Biochemist: How does a nanobody grip a site that mixes arginine-rich helices, hydrophobic side chains and loops with exposed backbone? That is the problem posed by our target, a co-chaperone DjlA N-terminal domain-containing protein from a Myxococcales bacterium.

The target sequence is: MELAEKKIYCEVLAQLLIVDGVFASEERAFLNAAMDRLGLTSEDRRDVFRNVNIDDSVESKLGKLGREARRELTAELERAARVDDVLAASERKLIARVREVMAL

The starting nanobody is: DVQLQESGGGLVQAGGSLRLSCAASGSILDFLIVGWWRQAPGKEREFVARIVARRRTQLADSVKGRFTISIDSAENTLALQMNRLKPEDTAVYYCFAIGTNEYWGQGTQVTVSS

In silico complex, binder last:
């Protein structure tokens, strides 16, 4: 995964982890772990945060991700939803939509 | 590391206005959530206002219609315009910013006299 794709992956993840305007410590830890795993620098993480837009649909950003990145994002959201009931409630539609995009 | 510094607090009569500012050592635009909480003596901190991803503003019901939150990108500050102040608005006001980490200012005192 190229750096630009890693940033887009994290932008989508961050947008989905904000629930009703709240970005709680558990959701922050989950995003931070993903950014650590992808090797993002502090500057890269600031770029991610600058590009999150909670009013826009995630579909355009999903279109910029390759198939493997979309598959990994789906798996990551499913893992998050298993341990956080608030995320599970807010993310079911988005997980289903990511899987639908994968079928194309 | 990021430091936040509030200013603009003070003493004001009921019905008056104050404008609080919060300066960040880094770019305020780099944060996902920025906002204000307040704490009156002997009470728990309460949410006042926030901006999410530079787009969505949210205010506590107790301040809707009286307070306005905004980012001044030219000054690199977060502002809270407080109008029609009431004695119950008396508190220490804290700026906060959330990105990778959560940062808080030291607070500025607002006192509203009757």
């Amino acid at each position: 995964m190229e750096l630009a794709e890693k940033k887009i992956y994290c932008e989508v993840l961050a947008q989905l982890l904000i629930v009703d305007g709240v970005f709680a410590s558990e959701e922050r830890a989950f995003l931070n772990a993903a950014m650590d795993r992808l090797g993002l620098t502090s500057e890269d993480r600031r770029d991610v945060f600058r590009n999150v837009n909670i009013d826009d649909s995630v579909e355009s950003k999903l279109g910029k991700l390759g198939r493997e990145a979309r598959r990994e994002l789906t798996a990551e959201l499913e893992r998050a939803a298993r341990v956080d009931d608030v995320l599970a409630a807010s993310e079911r539609k988005l997980i289903a939509r990511v899987r639908e995009v994968m079928a194309l | 590391d990021v430091q936040l510094q509030e200013s603009g607090g003070g003493l004001v009569q009921a019905g008056g206005s104050l404008r609080l500012s919060c300066a960040a050592s880094g770019s305020i635009l780099d944060f996902l959530i920025v906002g204000w909480w307040r704490q009156a003596p002997g009470k728990e901190r309460e949410f006042v206002a926030r901006i999410v991803a530079r787009r969505r503003t949210q205010l506590a019901d107790s301040v809707k219609g009286r307070f306005t939150i905004s980012i001044d990108s030219a000054e690199n500050t977060l502002a809270l315009q407080m109008n029609r102040l009431k004695p119950e608005d008396t508190a220490v006001y804290y700026c906060f910013a959330i990105g990778t980490n959560e940062y808080w200012g030291q607070g500025t005192q607002v006192t509203v006299s009757s």

Structural biologist: Every structure and change in binding here is computed, not measured. Numbering runs sequentially along each chain, without an antibody scheme, and swaps are always in the binder.

Biochemist: True or false: Asp30Arg weakens predicted binding.

Structural biologist: True, greatly. In CDR1, Asp30 forms salt bridges with target Arg46 and Arg50. The mutant cannot be docked reliably, probably because repulsion replaces attraction.

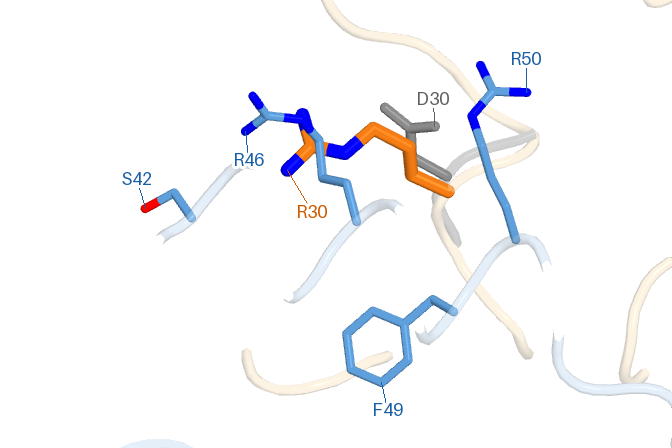
Asp30Arg overlaid on the earlier pose near target Arg46 and Arg50, with the old side chain gray, the new orange and target residues blue. Throughout, dashed lines are the polar contacts of just the one model drawn; the text counts only contacts that most of the models share.

Biochemist: Would Arg50Leu be a predicted gain or loss?

Structural biologist: A large loss, with no trustworthy pose. The binder's Arg50, in CDR2, hydrogen-bonds to the backbone of target Gly21, which a leucine side chain cannot do.

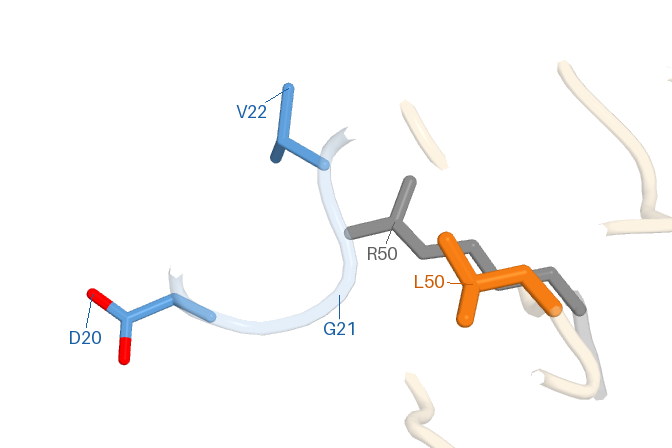
Arg50Leu near target Asp20, Gly21 and Val22.

Biochemist: Where does Leu32Ile+Gly99Ala stand against the running best?

Structural biologist: Ahead in predicted binding, so both swaps carry forward. Ile32 keeps leucine's hydrophobic neighbors, target Ile18, Phe23, Phe49 and Val52. In CDR3, Ala99 rests against target Phe49, which glycine only grazed. The fit may be snugger, but neither swap can be credited alone.

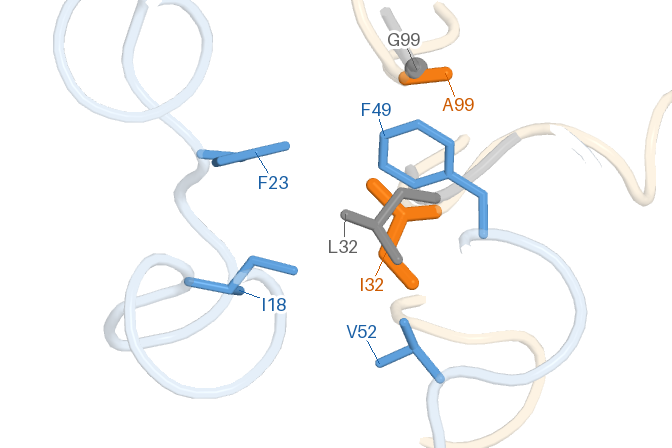
Leu32Ile+Gly99Ala with target Ile18, Phe23, Phe49 and Val52.

Biochemist: Would you expect Arg54Leu+Arg56Leu to help engagement?

Structural biologist: No, it should hinder it severely, and the docking is uncertain. In CDR2, Arg54 hydrogen-bonds to the backbone of target Phe49, Arg50 and Val52, while Arg56 pairs with target Asp55. Leucines can do neither job.

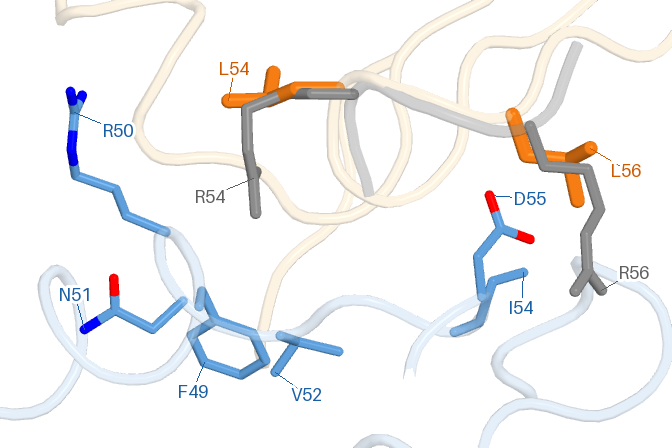
Arg54Leu+Arg56Leu near target Phe49, Arg50, Val52 and Asp55.

Biochemist: True or false: Val52Pro makes a weaker binder.

Structural biologist: True, as modelled. Proline keeps valine's contacts with target Gly21 and Ile54, but binder Arg54 loses its bonds to the backbone of target Phe49 and Val52. The rigid ring may reshape CDR2.

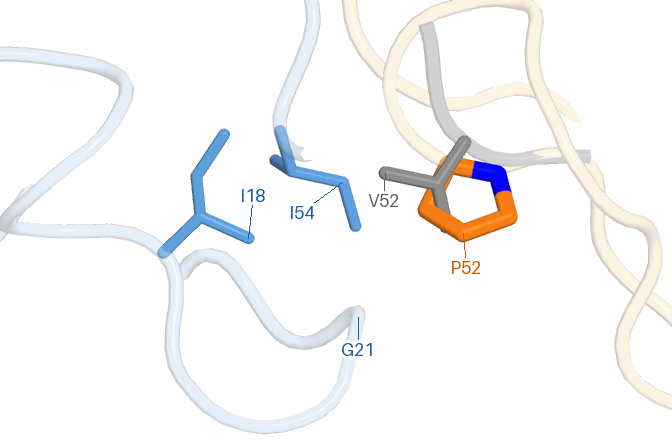
Val52Pro with target Ile18, Gly21 and Ile54.

Biochemist: Is Arg54Lys a gain or a loss?

Structural biologist: A predicted loss. Lysine keeps the charge but only brushes target Phe49 and Arg50, without the backbone bonds. Arginine's broad guanidinium group, able to reach several carbonyls at once, seems to matter.

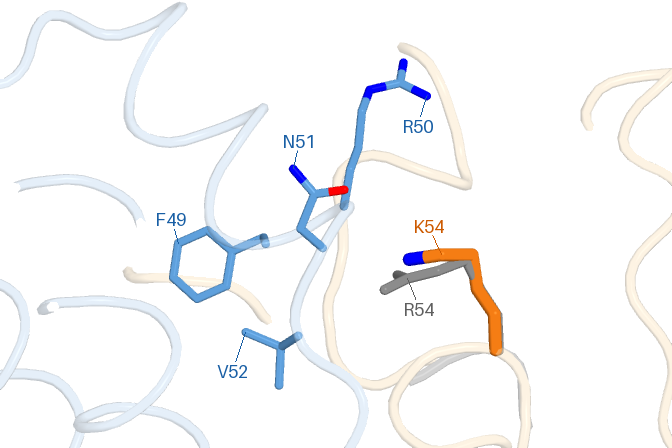
Arg54Lys near target Phe49, Arg50 and Val52.

Biochemist: Where does Leu29Trp+Arg54Asp land?

Structural biologist: Far behind in the predictions, with no dependable pose. Binder Leu29 only skims target Arg50, and aspartate at 54 cannot donate hydrogen bonds to backbone carbonyls. That could suffice, though the tryptophan may contribute.

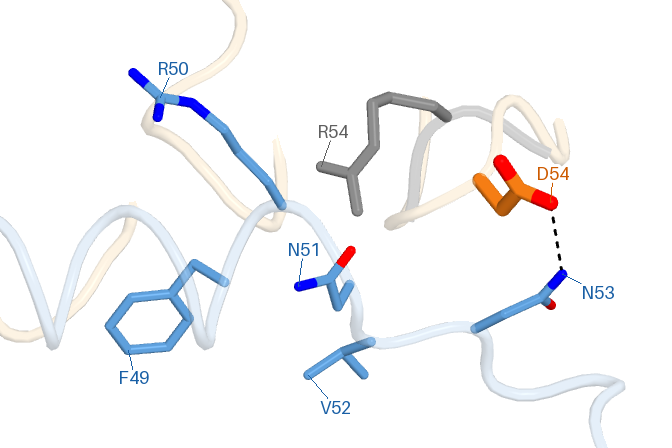
Arg54Asp near target Phe49, Arg50 and Val52.

Biochemist: Should Ile32Gln help the binder engage?

Structural biologist: No, predicted binding drops sharply and the placement becomes unreliable. Ile32 sits among target Ile18, Phe23, Phe49 and Val52, where a polar amide would probably shed water without finding partners.

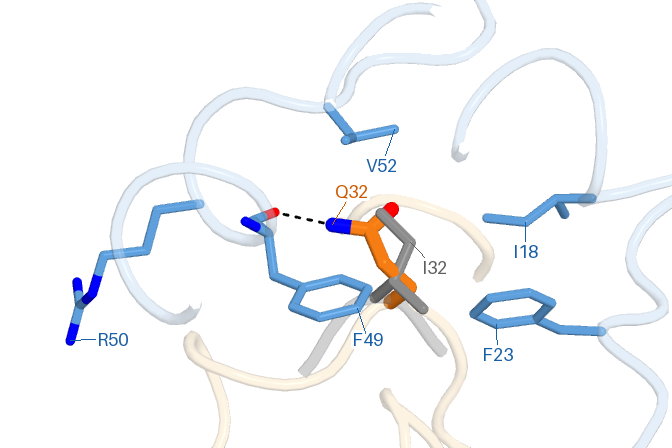
Ile32Gln near target Ile18, Phe23, Phe49 and Val52.

Biochemist: True or false: Ile98Tyr weakens the binder.

Structural biologist: True in the prediction. This CDR3 tyrosine keeps isoleucine's contacts with target Phe23 and Arg28 and adds a hydrogen bond to target Asn32. But binder Arg50 loses its bonds to the backbone of target Asp20 and Gly21, and binder Arg56 finds new backbone partners. The ring may shift the whole fit.

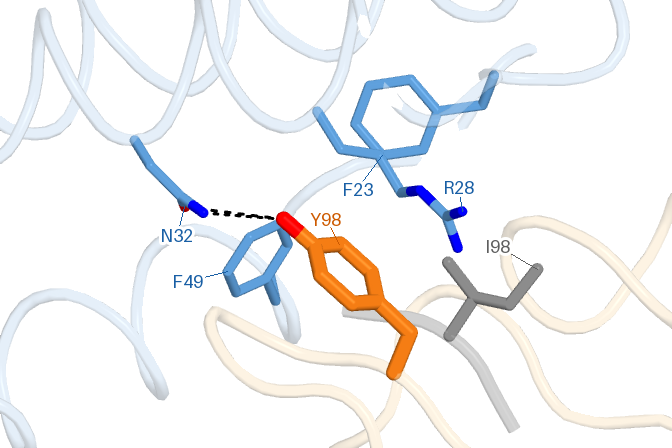
Ile98Tyr with target Phe23, Arg28 and Asn32.

Biochemist: And Ile98Glu, gain or loss?

Structural biologist: A computed loss, despite a new salt bridge to target Arg28. Binder Thr100 loses its packing against target Asn32 and Phe49, and a carboxylate may suit target Phe23 less than isoleucine does.

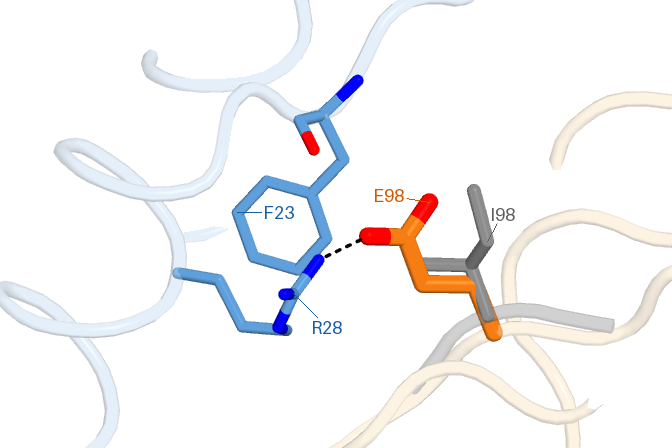
Ile98Glu with target Phe23 and Arg28.

Biochemist: How does Asp30Gly+Arg50Gly compare with the running best?

Structural biologist: It is predicted to trail badly, with no convincing docking. Glycines remove both the salt bridges to target Arg46 and Arg50 and the bonds to the backbone of target Asp20 and Gly21. Their shares of the damage are unknown.

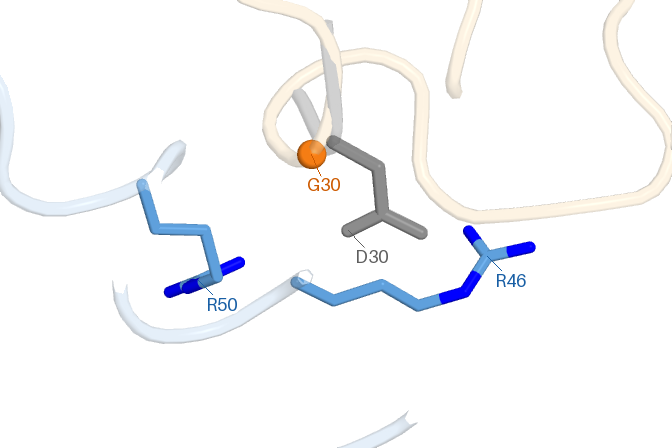
Asp30Gly near target Arg46 and Arg50.

Biochemist: Would you expect Thr100Phe to help?

Structural biologist: No, it should hinder binding. Thr100, in CDR3, touches target Asn32 and Phe49. Phenylalanine also reaches target Met35 and Arg45, but its backbone hydrogen bond moves from target Asn32 to Arg28, suggesting that the bulk displaces the loop.

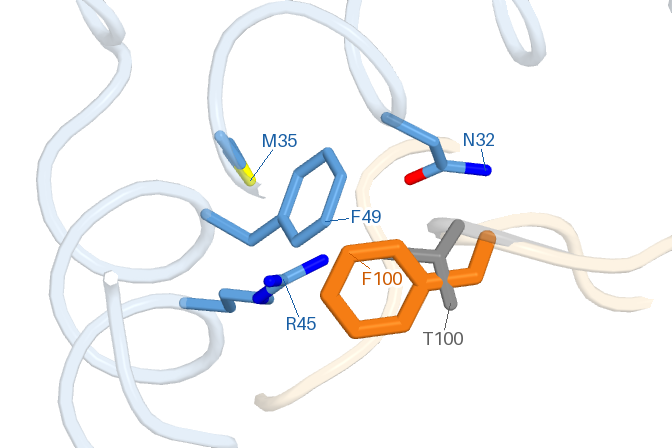
Thr100Phe with target Asn32, Met35, Arg45 and Phe49.

Biochemist: True or false: Thr100Ser makes a weaker binder.

Structural biologist: False, it is predicted to be stronger and becomes the running best. Serine gives up threonine's packing, but keeps the backbone bond to target Asn32 and adds a side-chain bond to it. Shedding the methyl may let the hydroxyl line up.

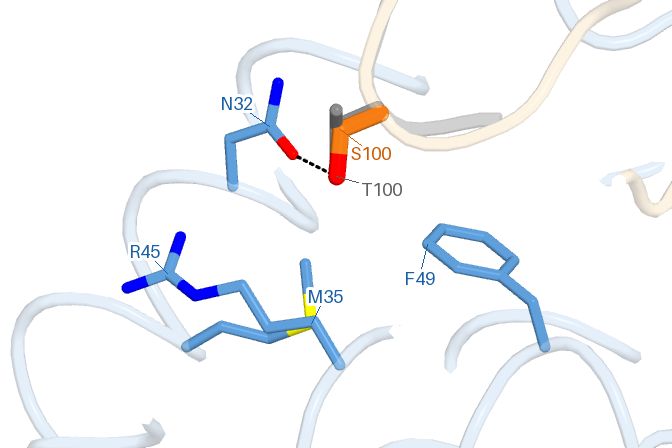
Thr100Ser with target Asn32, Met35, Arg45 and Phe49.

Biochemist: Would Arg54Trp be a gain or a loss?

Structural biologist: A heavy predicted loss, without a credible pose. A bulky indole with a single donor presumably cannot replace arginine's bonds to the backbone of target Phe49, Arg50 and Val52.

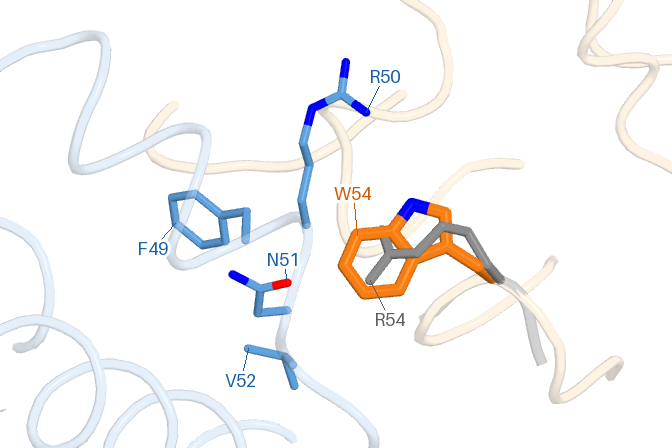
Arg54Trp overlaid on the earlier pose near target Phe49, Arg50 and Val52.

Biochemist: Where does Ile32Met+Arg55Glu stand?

Structural biologist: Far behind, as computed. Methionine keeps isoleucine's contacts and also reaches target Ala14. Glutamate, in CDR2, keeps a hydrogen bond to target Asn53, but turns the salt bridge with target Asp55 into a meeting of like charges. Repulsion is a plausible cause, though methionine is not cleared.

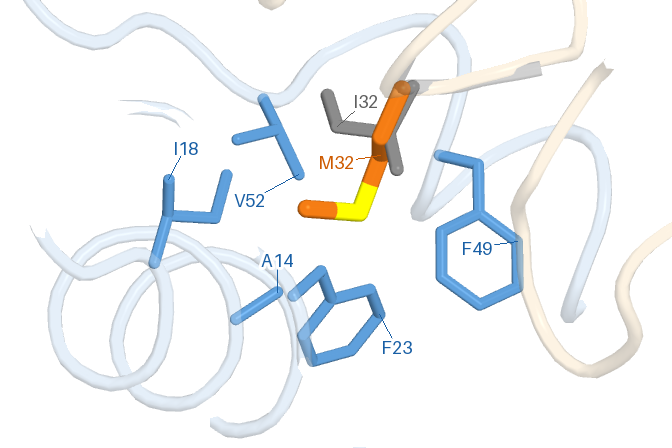
Ile32Met with target Ala14, Ile18, Phe23, Phe49 and Val52.

Biochemist: Do you expect Asn101Glu to aid engagement?

Structural biologist: No, predicted engagement is about the same, and the swap is not kept. Asparagine here in CDR3 only grazes target Arg28, and glutamate likewise skims target Arg28 and Asn32 without forming a salt bridge.

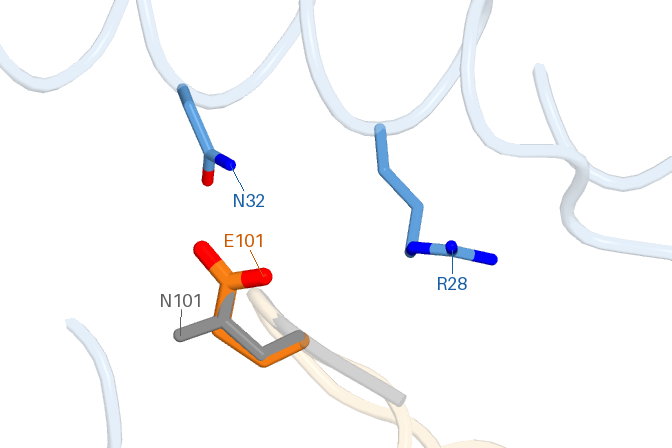
Asn101Glu near target Arg28 and Asn32.

Biochemist: True or false: Arg50Tyr+Ala53Val weakens binding.

Structural biologist: True, by a wide predicted margin, and the pose is doubtful. Tyrosine probably cannot copy arginine's bonds to the backbone of target Asp20 and Gly21. Valine might also crowd target Ile54, which alanine already touches.

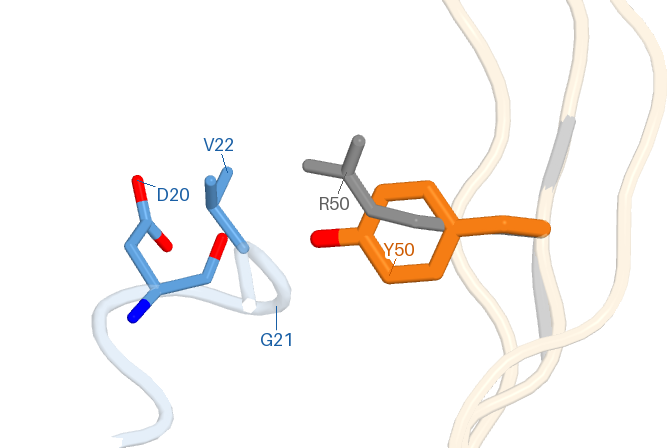
Arg50Tyr overlaid on the earlier pose near target Asp20, Gly21 and Val22.

Biochemist: Is Ser100Tyr a gain or a loss?

Structural biologist: A large modelled loss. Tyrosine leans on target Asn32 and keeps the backbone bond, but loses serine's side-chain bond. An aromatic ring again seems ill-suited here, though the contacts don't fully explain the size of the drop.

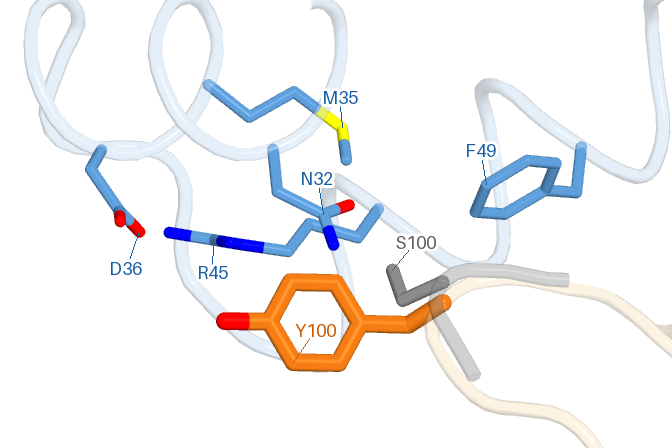
Ser100Tyr with target Asn32, Met35, Arg45 and Phe49.

Biochemist: Where does Asp30Arg fall against the present running best?

Structural biologist: Far behind in predicted binding, and again not reliably docked. The swaps carried forward evidently do not offset placing a positive charge opposite target Arg46 and Arg50.

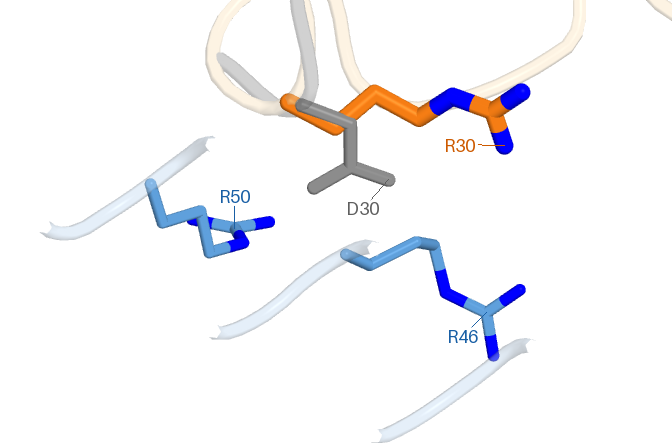
Asp30Arg overlaid on the earlier pose near target Arg46 and Arg50.

Biochemist: Which design comes out best overall?

Structural biologist: The one carrying Leu32Ile+Gly99Ala+Thr100Ser. It is predicted to bind far better than the start, although its modelled interface is only moderately confident.

Its sequence is: DVQLQESGGGLVQAGGSLRLSCAASGSILDFIIVGWWRQAPGKEREFVARIVARRRTQLADSVKGRFTISIDSAENTLALQMNRLKPEDTAVYYCFAIASNEYWGQGTQVTVSS

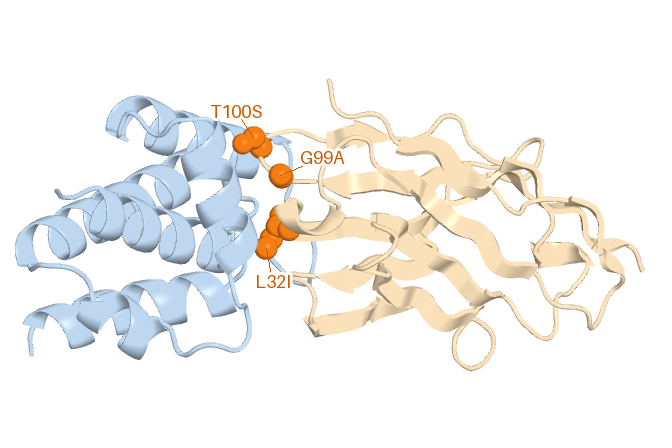
The final complex, with the target pale blue, the binder pale orange and side chains that differ from the start as orange spheres.

Biochemist: So what does this target want from a binder?

Structural biologist: The predictions favor an acid at binder position 30, facing target Arg46 and Arg50, and arginines at binder 50 and 54 to hydrogen-bond with the target's backbone. Binder Arg55 and Glu102 add salt bridges to target Asp55 and Arg28, though neither is tested alone. Around target Phe23 and Phe49, the favored binder residues are aliphatic: Ile32, Ile98 and Ala99. At binder 100, a small hydroxyl side chain suits target Asn32.

The predictions argue against like charges facing each other, a polar side chain at binder 32, proline at 52, glutamate at 98, aromatic rings at 98 or 100, and replacing arginine at 54 even with lysine. An added contact is no guarantee of a predicted gain when existing ones are disturbed.